Biochemist: The target is an XRE family transcriptional regulator from Bacteroidaceae, with this sequence: MDLKVKDLIKQKGMTMQQFAEMLGVTRDTLTRNINGNPTLETLERIANALEVDIAELFVRNTPDSEVNGYVKVKGTLYEVHSFEDLRKLLEMDV

The starting nanobody, numbered sequentially along its chain, is: QVQLQESGGGLVQAGGSLRLSCAASGTISKFYAMGWYRQAPGKERELVAGIFSRGNTLYADSVKSRFTISRDNAKNTVYLQMNSLKPEDTAVYYCAAFEAGPNGNSYWGQGTQVTVSS

This is the structural model for those sequences.
Amino acid sequence: MDLKVKDLIKQKGMTMQQFAEMLGVTRDTLTRNINGNPTLETLERIANALEVDIAELFVRNTPDSEVNGYVKVKGTLYEVHSFEDLRKLLEMDV
Amino acid sequence: QVQLQESGGGLVQAGGSLRLSCAASGTISKFYAMGWYRQAPGKERELVAGIFSRGNTLYADSVKSRFTISRDNAKNTVYLQMNSLKPEDTAVYYCAAFEAGPNGNSYWGQGTQVTVSS
Repeated sequence: MDLKVKDLIKQKGMTMQQFAEMLGVTRDTLTRNINGNPTLETLERIANALEVDIAELFVRNTPDSEVNGYVKVKGTLYEVHSFEDLRKLLEMDV
Repeated sequence: QVQLQESGGGLVQAGGSLRLSCAASGTISKFYAMGWYRQAPGKERELVAGIFSRGNTLYADSVKSRFTISRDNAKNTVYLQMNSLKPEDTAVYYCAAFEAGPNGNSYWGQGTQVTVSS
């Protein structure tokens, strides 16, 4: 499961440490969020700070899958396999 | 080299307001973000408010609706308007600026004390 967050941070010319500083969290906390099961609220904060749509945080252009991973929404873990799955989650939280 | 200078701190009664300013000087580069952070004794420094290159803002939950960050790009200055202050807002407030580009630097001010009395 891969989030594009590390790549997006690099595209903005920052290190993980610098981005964590901007968010007011430790690098370890940021790393756990990116590699684990972050809340939708956490993903929204990251997307807002990167100035991208939340959908851009997810791996999209891998040869093997469009989207693959897990998202925790209000304490419930959801497995996602497509952008359609992500859209369904976003509509659930609105 | 960039230097950040905070101003506007001080003592205020609960319910009052303060406006912090942070001016960047020296060799001015493009910042991806500027922001305000605070640290109370015995606690870790936390983000209060950030403003990013395209104008997006981010606030700590504890200050939402009470604090407003704004920026004057012509002056390389960021402001924090703090309304409805609470004793829990007492801390040293630091300005920070983060350079865009590969291996950009982070710059931090010396801090300004904000004390909110009950």

Structural biologist: Every structure and outcome here is a prediction, with no affinity measurement behind it.

Biochemist: What does Pro102Tyr do in the nanobody's CDR3?

Structural biologist: It ranks about the same, so the starting sequence remains the working design. Proline only grazes target Gly13, and the larger tyrosine does no more.

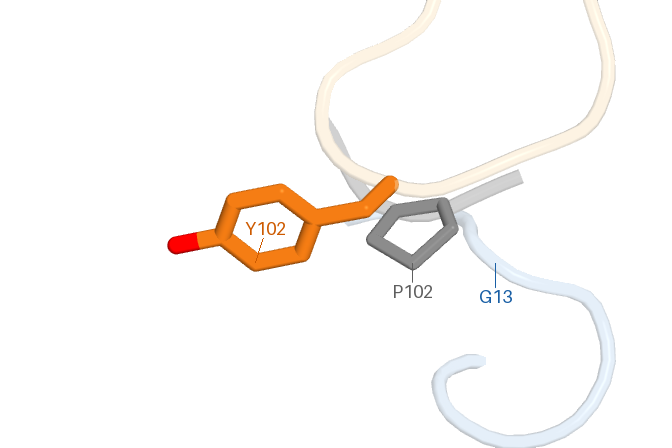
Pro102Tyr near target Gly13, with the old side chain gray, the new one orange and target residues blue. Throughout, dashed lines are the polar contacts of just the one model drawn; a bond that most other predictions lack is treated as absent in the text.

Biochemist: And Asn105Val, in the same loop?

Structural biologist: Predicted affinity increases, and this becomes the working design. Both side chains only brush target Gln18, but the backbone hydrogen bond to Gln18 passes from binder Gly104 to binder Glu99. Valine may act through the loop's shape.

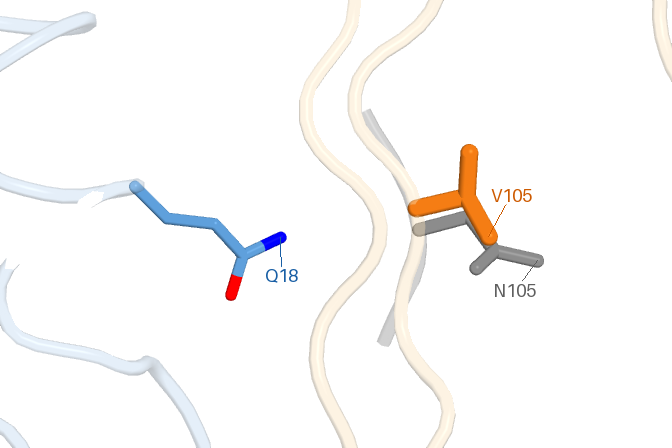
Asn105Val beside target Gln18.

Biochemist: What about Arg54Ala/Asn56Gln/Gly101Asn, across CDR2 and CDR3?

Structural biologist: It ranks far worse and is dropped, with no reliable placement on the target. In the working design, binder Arg54 and Asn56 lie against target Glu51 and hydrogen-bond to it through their backbones. Asn56 also bonds to target Asn48, and binder Gly101 pairs backbones with target Gly13. Shortening one CDR2 side chain and lengthening another could upset that fit, but no single mutation can be blamed.

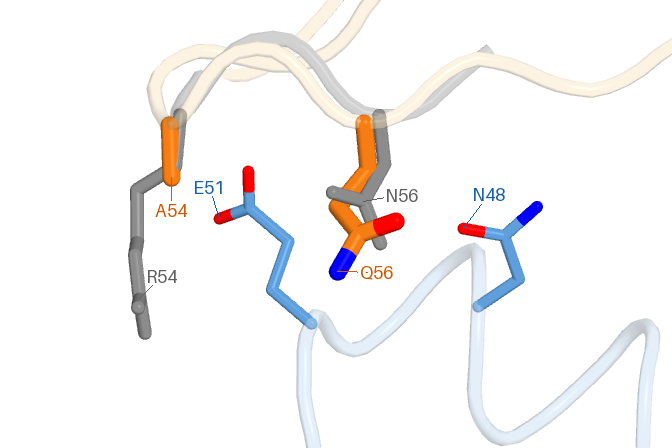
Arg54Ala and Asn56Gln with target Asn48 and Glu51.

Biochemist: How does Arg54Thr/Thr57Asp/Phe98Val fare?

Structural biologist: It is predicted to be severely damaging, leaves the binding mode uncertain and is discarded. The binder gives up Arg54, which rests on target Glu51, and CDR3's Phe98, whose ring covers target Glu21 and Met22. Position 57, whose backbone bonds to target Asn48, turns acidic. Lost packing or extra negative charge near Glu51 could each contribute.

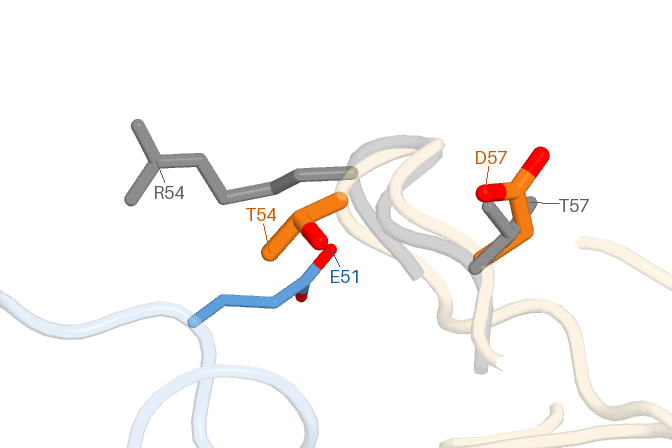
Arg54Thr and Thr57Asp near target Glu51, with the variant laid onto the earlier pose.

Biochemist: And Tyr32Trp/Arg54Lys, in CDR1 and CDR2?

Structural biologist: The pair is predicted to strengthen binding and becomes the working design. Tyr32 lies against target Lys12, Met14 and Met22 and bonds to the backbones of Ala49 and Leu50. Tryptophan forgoes those bonds and nestles against target Met14, Gln18, Phe19 and Met22, a largely hydrophobic patch suited to a broad ring. Lys54 keeps arginine's contacts with target Glu51, though it approaches the like charge of target Lys12.

Elsewhere, binder Trp108 gains packing and a hydrogen bond with target Glu21, while binder Tyr37 loses its bond to Glu21 and Ala33 eases off target Met22. The two mutations' shares can't be separated.

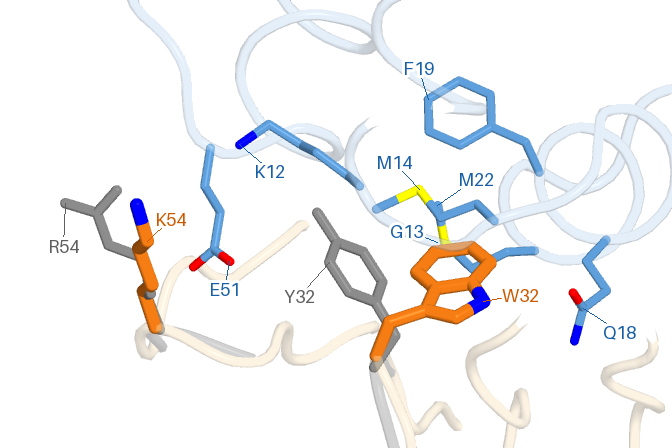
Tyr32Trp and Arg54Lys among target Lys12, Met14, Gln18, Phe19, Met22 and Glu51.

Biochemist: What happens with Gly101Pro in CDR3?

Structural biologist: Predicted affinity decreases, so glycine stays for now. Its backbone hydrogen bond with target Gly13 gives way to simple packing, consistent with proline's stiff backbone and missing amide hydrogen. Binder Ser53 also loses a hydrogen bond to target Glu51.

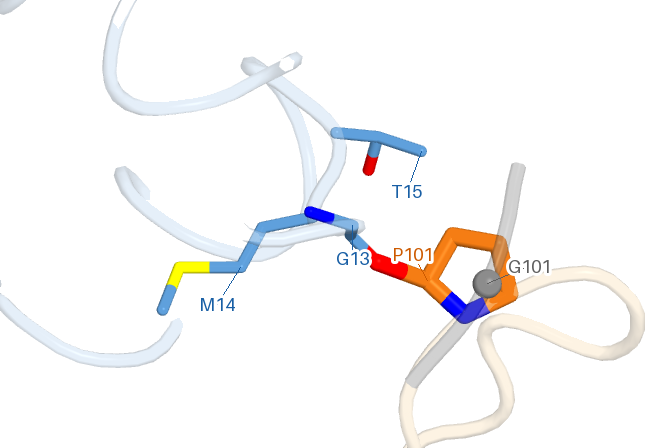
Gly101Pro beside target Gly13, Met14 and Thr15.

Biochemist: What of Ser53Gly/Gly55Asp/Gly104Asp?

Structural biologist: It is expected to hurt badly, yields no dependable complex and is set aside. In CDR2, Ser53 bonds to target Glu51 through side chain and backbone, and Gly55 through its backbone. The mutations remove the hydroxyl and bring an acid near that glutamate, both plausible costs. Binder Gly104 only skims target Gln18, so its part is unclear.

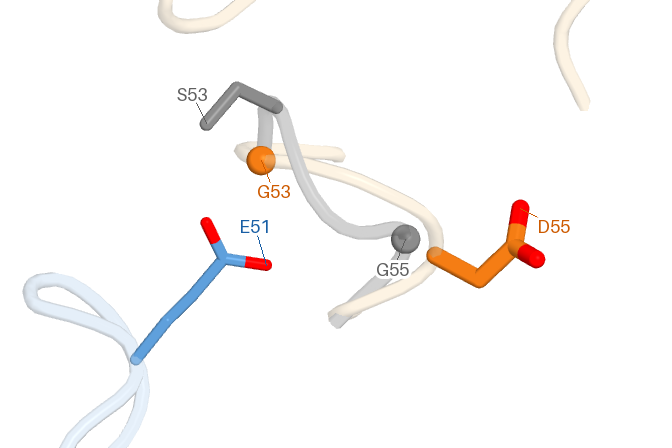
Ser53Gly and Gly55Asp around target Glu51, with the variant superposed on the earlier pose.

Biochemist: And Trp32Tyr/Leu58Ile/Gly101Pro, across the three loops?

Structural biologist: This candidate ranks better and takes over as the working design. Tyr32 gives up tryptophan's contacts with target Gln18 and Phe19, keeps Met14 and Met22, and regains the bond to the Ala49 backbone. Ile58 leans on target Arg45 as leucine does. Pro101 trades the backbone bond with target Gly13 for packing against Gly13 and Lys12.

Target Arg45 also gains a salt bridge with framework Asp61 and a bond to the backbone of binder Tyr59. Binder Asn56 now packs against target Asn48 but loses its bond to that residue's backbone; binder Phe52 leaves target Met22, and binder Gly55 stops bonding to target Glu51. Since Pro101 ranks worse alone, either its effect depends on its companions or they outweigh it.

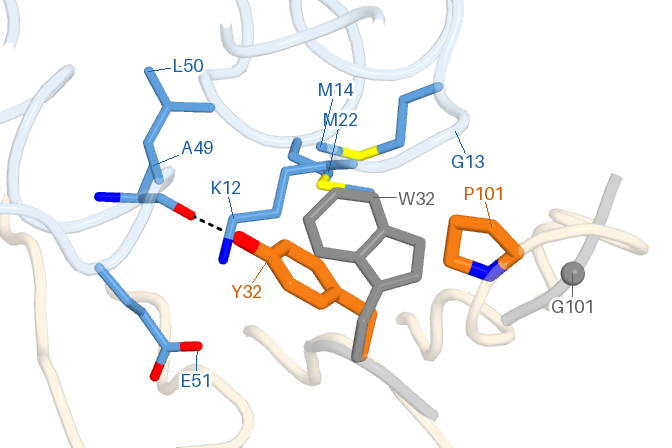
Trp32Tyr and Gly101Pro near target Lys12, Gly13, Met14, Met22 and Ala49, with the old binder laid onto the new pose.

Biochemist: What does Lys54Leu do in CDR2?

Structural biologist: It is predicted to weaken binding sharply, with no trustworthy pose, so lysine stays. Leucine removes the like charge near target Lys12, but also the long, positive side chain lying along target Glu51. Alanine and threonine here also appear in poorly ranked candidates, which suggests that complementing Glu51 matters more than avoiding Lys12.

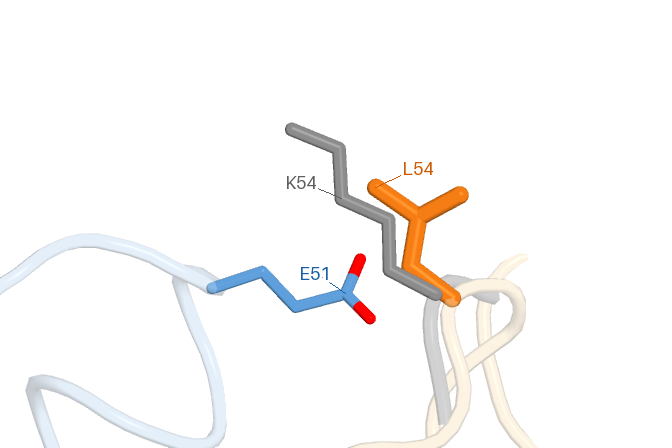
Lys54Leu at target Glu51, with the variant placed on the earlier pose.

Biochemist: And Phe98Trp in CDR3?

Structural biologist: It is predicted to be tolerated, with no real change, and isn't adopted. Tryptophan covers target Glu21 and Met22 as phenylalanine does, but binder Ser106 and Trp108 lose their hold on Glu21. That loss may offset whatever the larger ring offers.

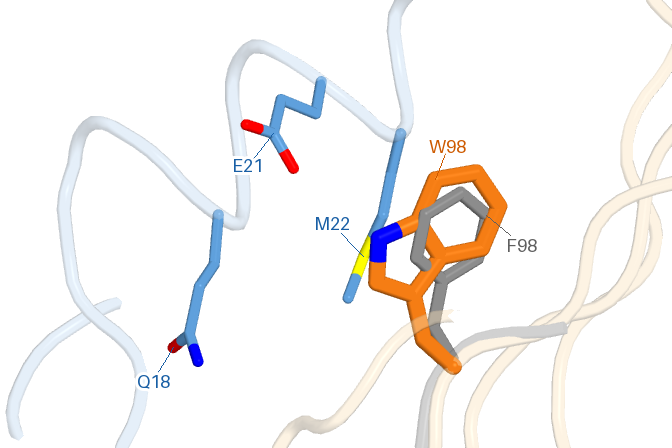
Phe98Trp against target Gln18, Glu21 and Met22.

Biochemist: How about Tyr32Arg/Tyr59Leu/Phe98Thr?

Structural biologist: Predicted affinity falls steeply, no convincing pose emerges, and the working design stands. Binder Tyr32 and Phe98 both rest on target Met22, and a charged arginine and a small threonine are probably poor substitutes on that greasy surface. Binder Tyr59 bonds to target Arg45 through its backbone, so leucine's effect is harder to judge.

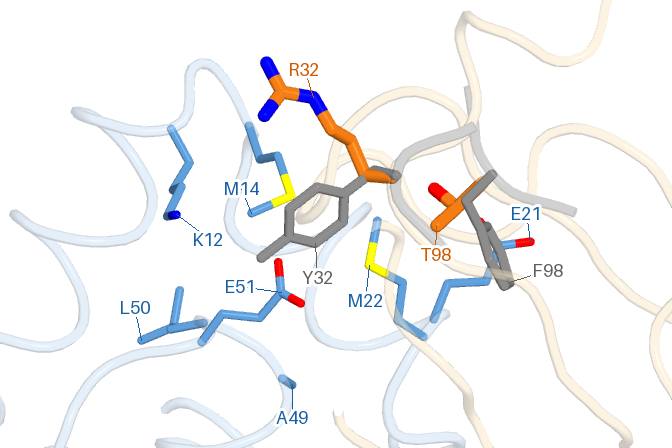
Tyr32Arg and Phe98Thr near target Met14, Glu21, Met22 and Ala49, with the variant overlaid on the earlier pose.

Biochemist: What comes of Ser53Gly/Tyr59Asn, both in CDR2?

Structural biologist: It ranks much worse and is rejected. Gly53 keeps the backbone bond to target Glu51 but loses the side-chain one. Position 59 goes from a backbone bond with target Arg45 to a glancing touch, and binder Lys54 and Pro101 move away from target Lys12. The loop seems loosened at both ends, though either mutation could dominate.

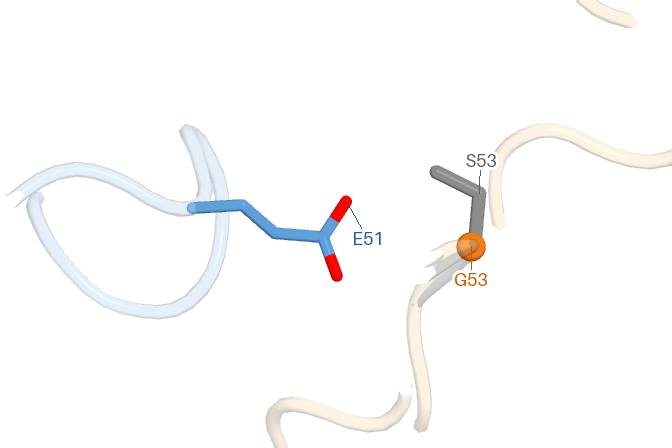
Ser53Gly next to target Glu51.

Biochemist: And Ala33Leu in CDR1?

Structural biologist: It is expected to hurt substantially, so alanine remains. Leucine packs against target Met22, which alanine hardly reaches, and binder Pro101 gains contact with target Met14. But target Glu51 loses its packing with binder Phe52 and its hydrogen bonds with Ser53. The added bulk probably nudges CDR2 away from more valuable contacts.

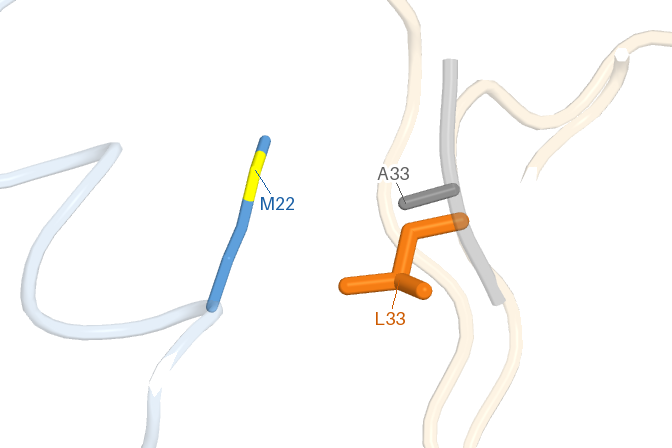
Ala33Leu facing target Met22.

Biochemist: What about Phe52Asn in CDR2?

Structural biologist: The mutation is predicted to be highly damaging and isn't kept; the binder has no reliable pose. Phenylalanine spans target Ala49 and Glu51, and a small polar amide presumably can't replace that flat packing surface.

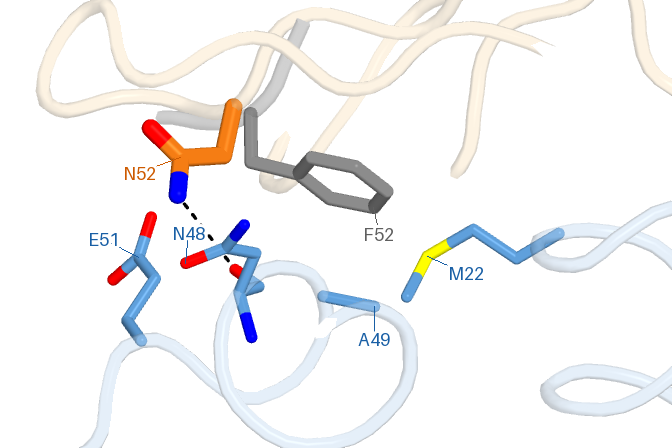
Phe52Asn near target Met22, Asn48, Ala49 and Glu51.

Biochemist: How does Ile58Ser/Phe98Tyr come out?

Structural biologist: Far worse in rank, with its placement unresolved, so the working design is unchanged. Serine removes the hydrophobic side chain lying against target Arg45, while tyrosine adds a hydroxyl to the ring over target Glu21 and Met22. Because position 98 tolerates tryptophan, I suspect the serine, but neither mutation appears alone.

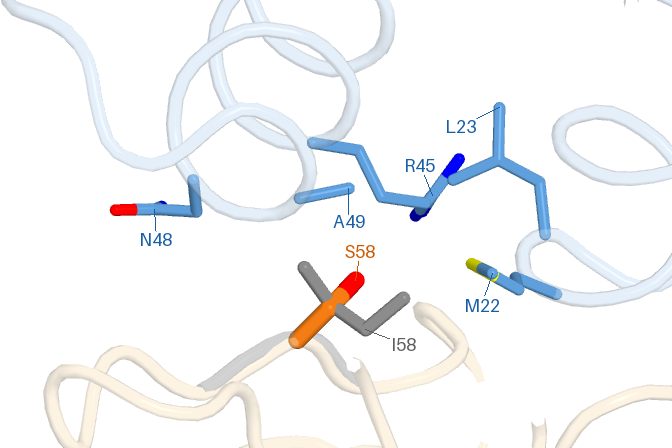
Ile58Ser near target Leu23, Arg45, Asn48 and Ala49, with the variant set onto the earlier pose.

Biochemist: And Phe52Trp/Gly55Tyr/Phe98Trp?

Structural biologist: This is predicted to weaken binding greatly, gives no credible complex and is dropped. Trp98 is tolerated alone, which points toward CDR2. There Phe52 already sits against target Ala49 and Glu51, and Gly55 just reaches Glu51. Bulkier residues could crowd the site or distort the turn.

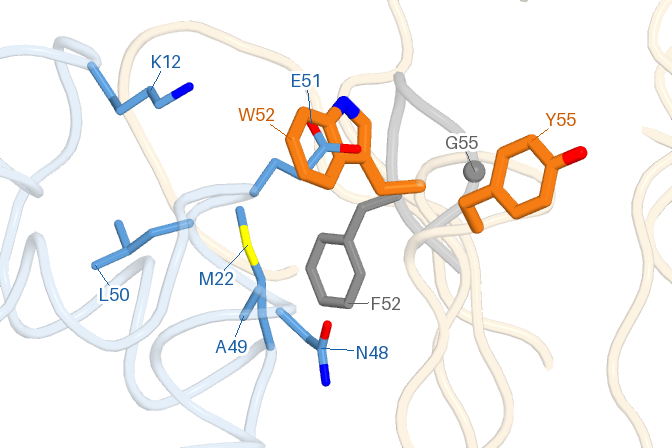
Phe52Trp and Gly55Tyr near target Asn48, Ala49 and Glu51, with the variant laid onto the earlier pose.

Biochemist: What does Phe52Trp/Pro101Asp do?

Structural biologist: Predicted affinity decreases, and the pair isn't carried forward. Trp52 retains the packing on target Ala49 and Glu51 and adds a bond to the Ala49 backbone. Asp101 exchanges packing on target Lys12 and Gly13 for backbone bonds to Gly13 and Gln18, and binder Tyr32 gains contacts with target Lys12, Leu50 and Glu51. However, binder Asn56 loses its bond to target Asn48 and its packing on Glu51. That may outweigh the gains, but the contacts don't settle it.

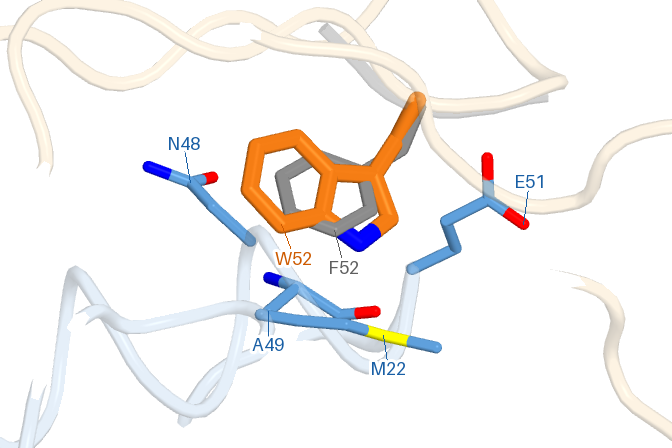
Phe52Trp beside target Met22, Asn48, Ala49 and Glu51.

Biochemist: Which design is best overall?

Structural biologist: The one carrying Arg54Lys/Leu58Ile/Gly101Pro/Asn105Val, which ranks far above the start and has a confidently predicted interface: QVQLQESGGGLVQAGGSLRLSCAASGTISKFYAMGWYRQAPGKERELVAGIFSKGNTIYADSVKSRFTISRDNAKNTVYLQMNSLKPEDTAVYYCAAFEAPPNGVSYWGQGTQVTVSS

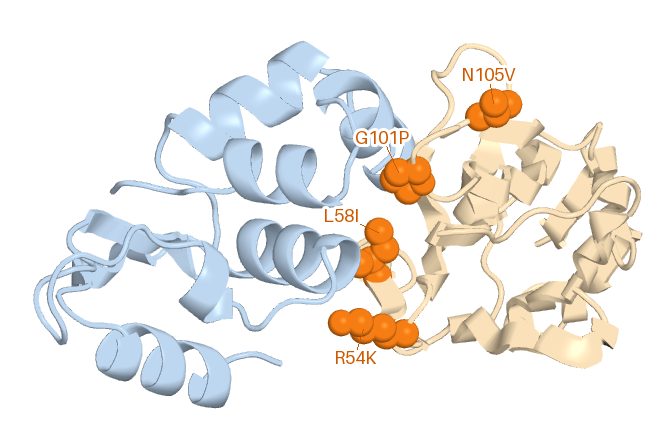
The final complex, with the target pale blue, the binder pale orange and side chains differing from the start as orange spheres.

Biochemist: So what does this target want from a binder?

Structural biologist: The predictions favor a CDR2 fitted closely around target Glu51: phenylalanine at 52 for packing, serine at 53 for hydrogen bonds, a long basic side chain at 54, and asparagine at 56 reaching target Asn48. The evidence is most direct for 52 and 54, each mutated alone. Target Arg45 pairs with a branched hydrophobic residue at binder position 58, the backbone of Tyr59 and the charge of Asp61.

Around target Met14, Glu21 and Met22, the predictions favor aromatic rings at binder positions 32 and 98, supported by Tyr37, with Leu47 on target Leu23 and with Ser106 and Trp108 bonding to Glu21. In CDR3, valine is favored over asparagine at 105, while Pro101 appears in a better-ranked design only alongside other changes.

They argue against bulk at binder position 33, a small polar residue at 52 and loss of the positive charge at 54. Less certainly, they disfavor acidic or large additions to the CDR2 turn and removal of the rings over target Met22. Extra contacts elsewhere are not expected to help if they loosen the hold on target Glu51 and Asn48.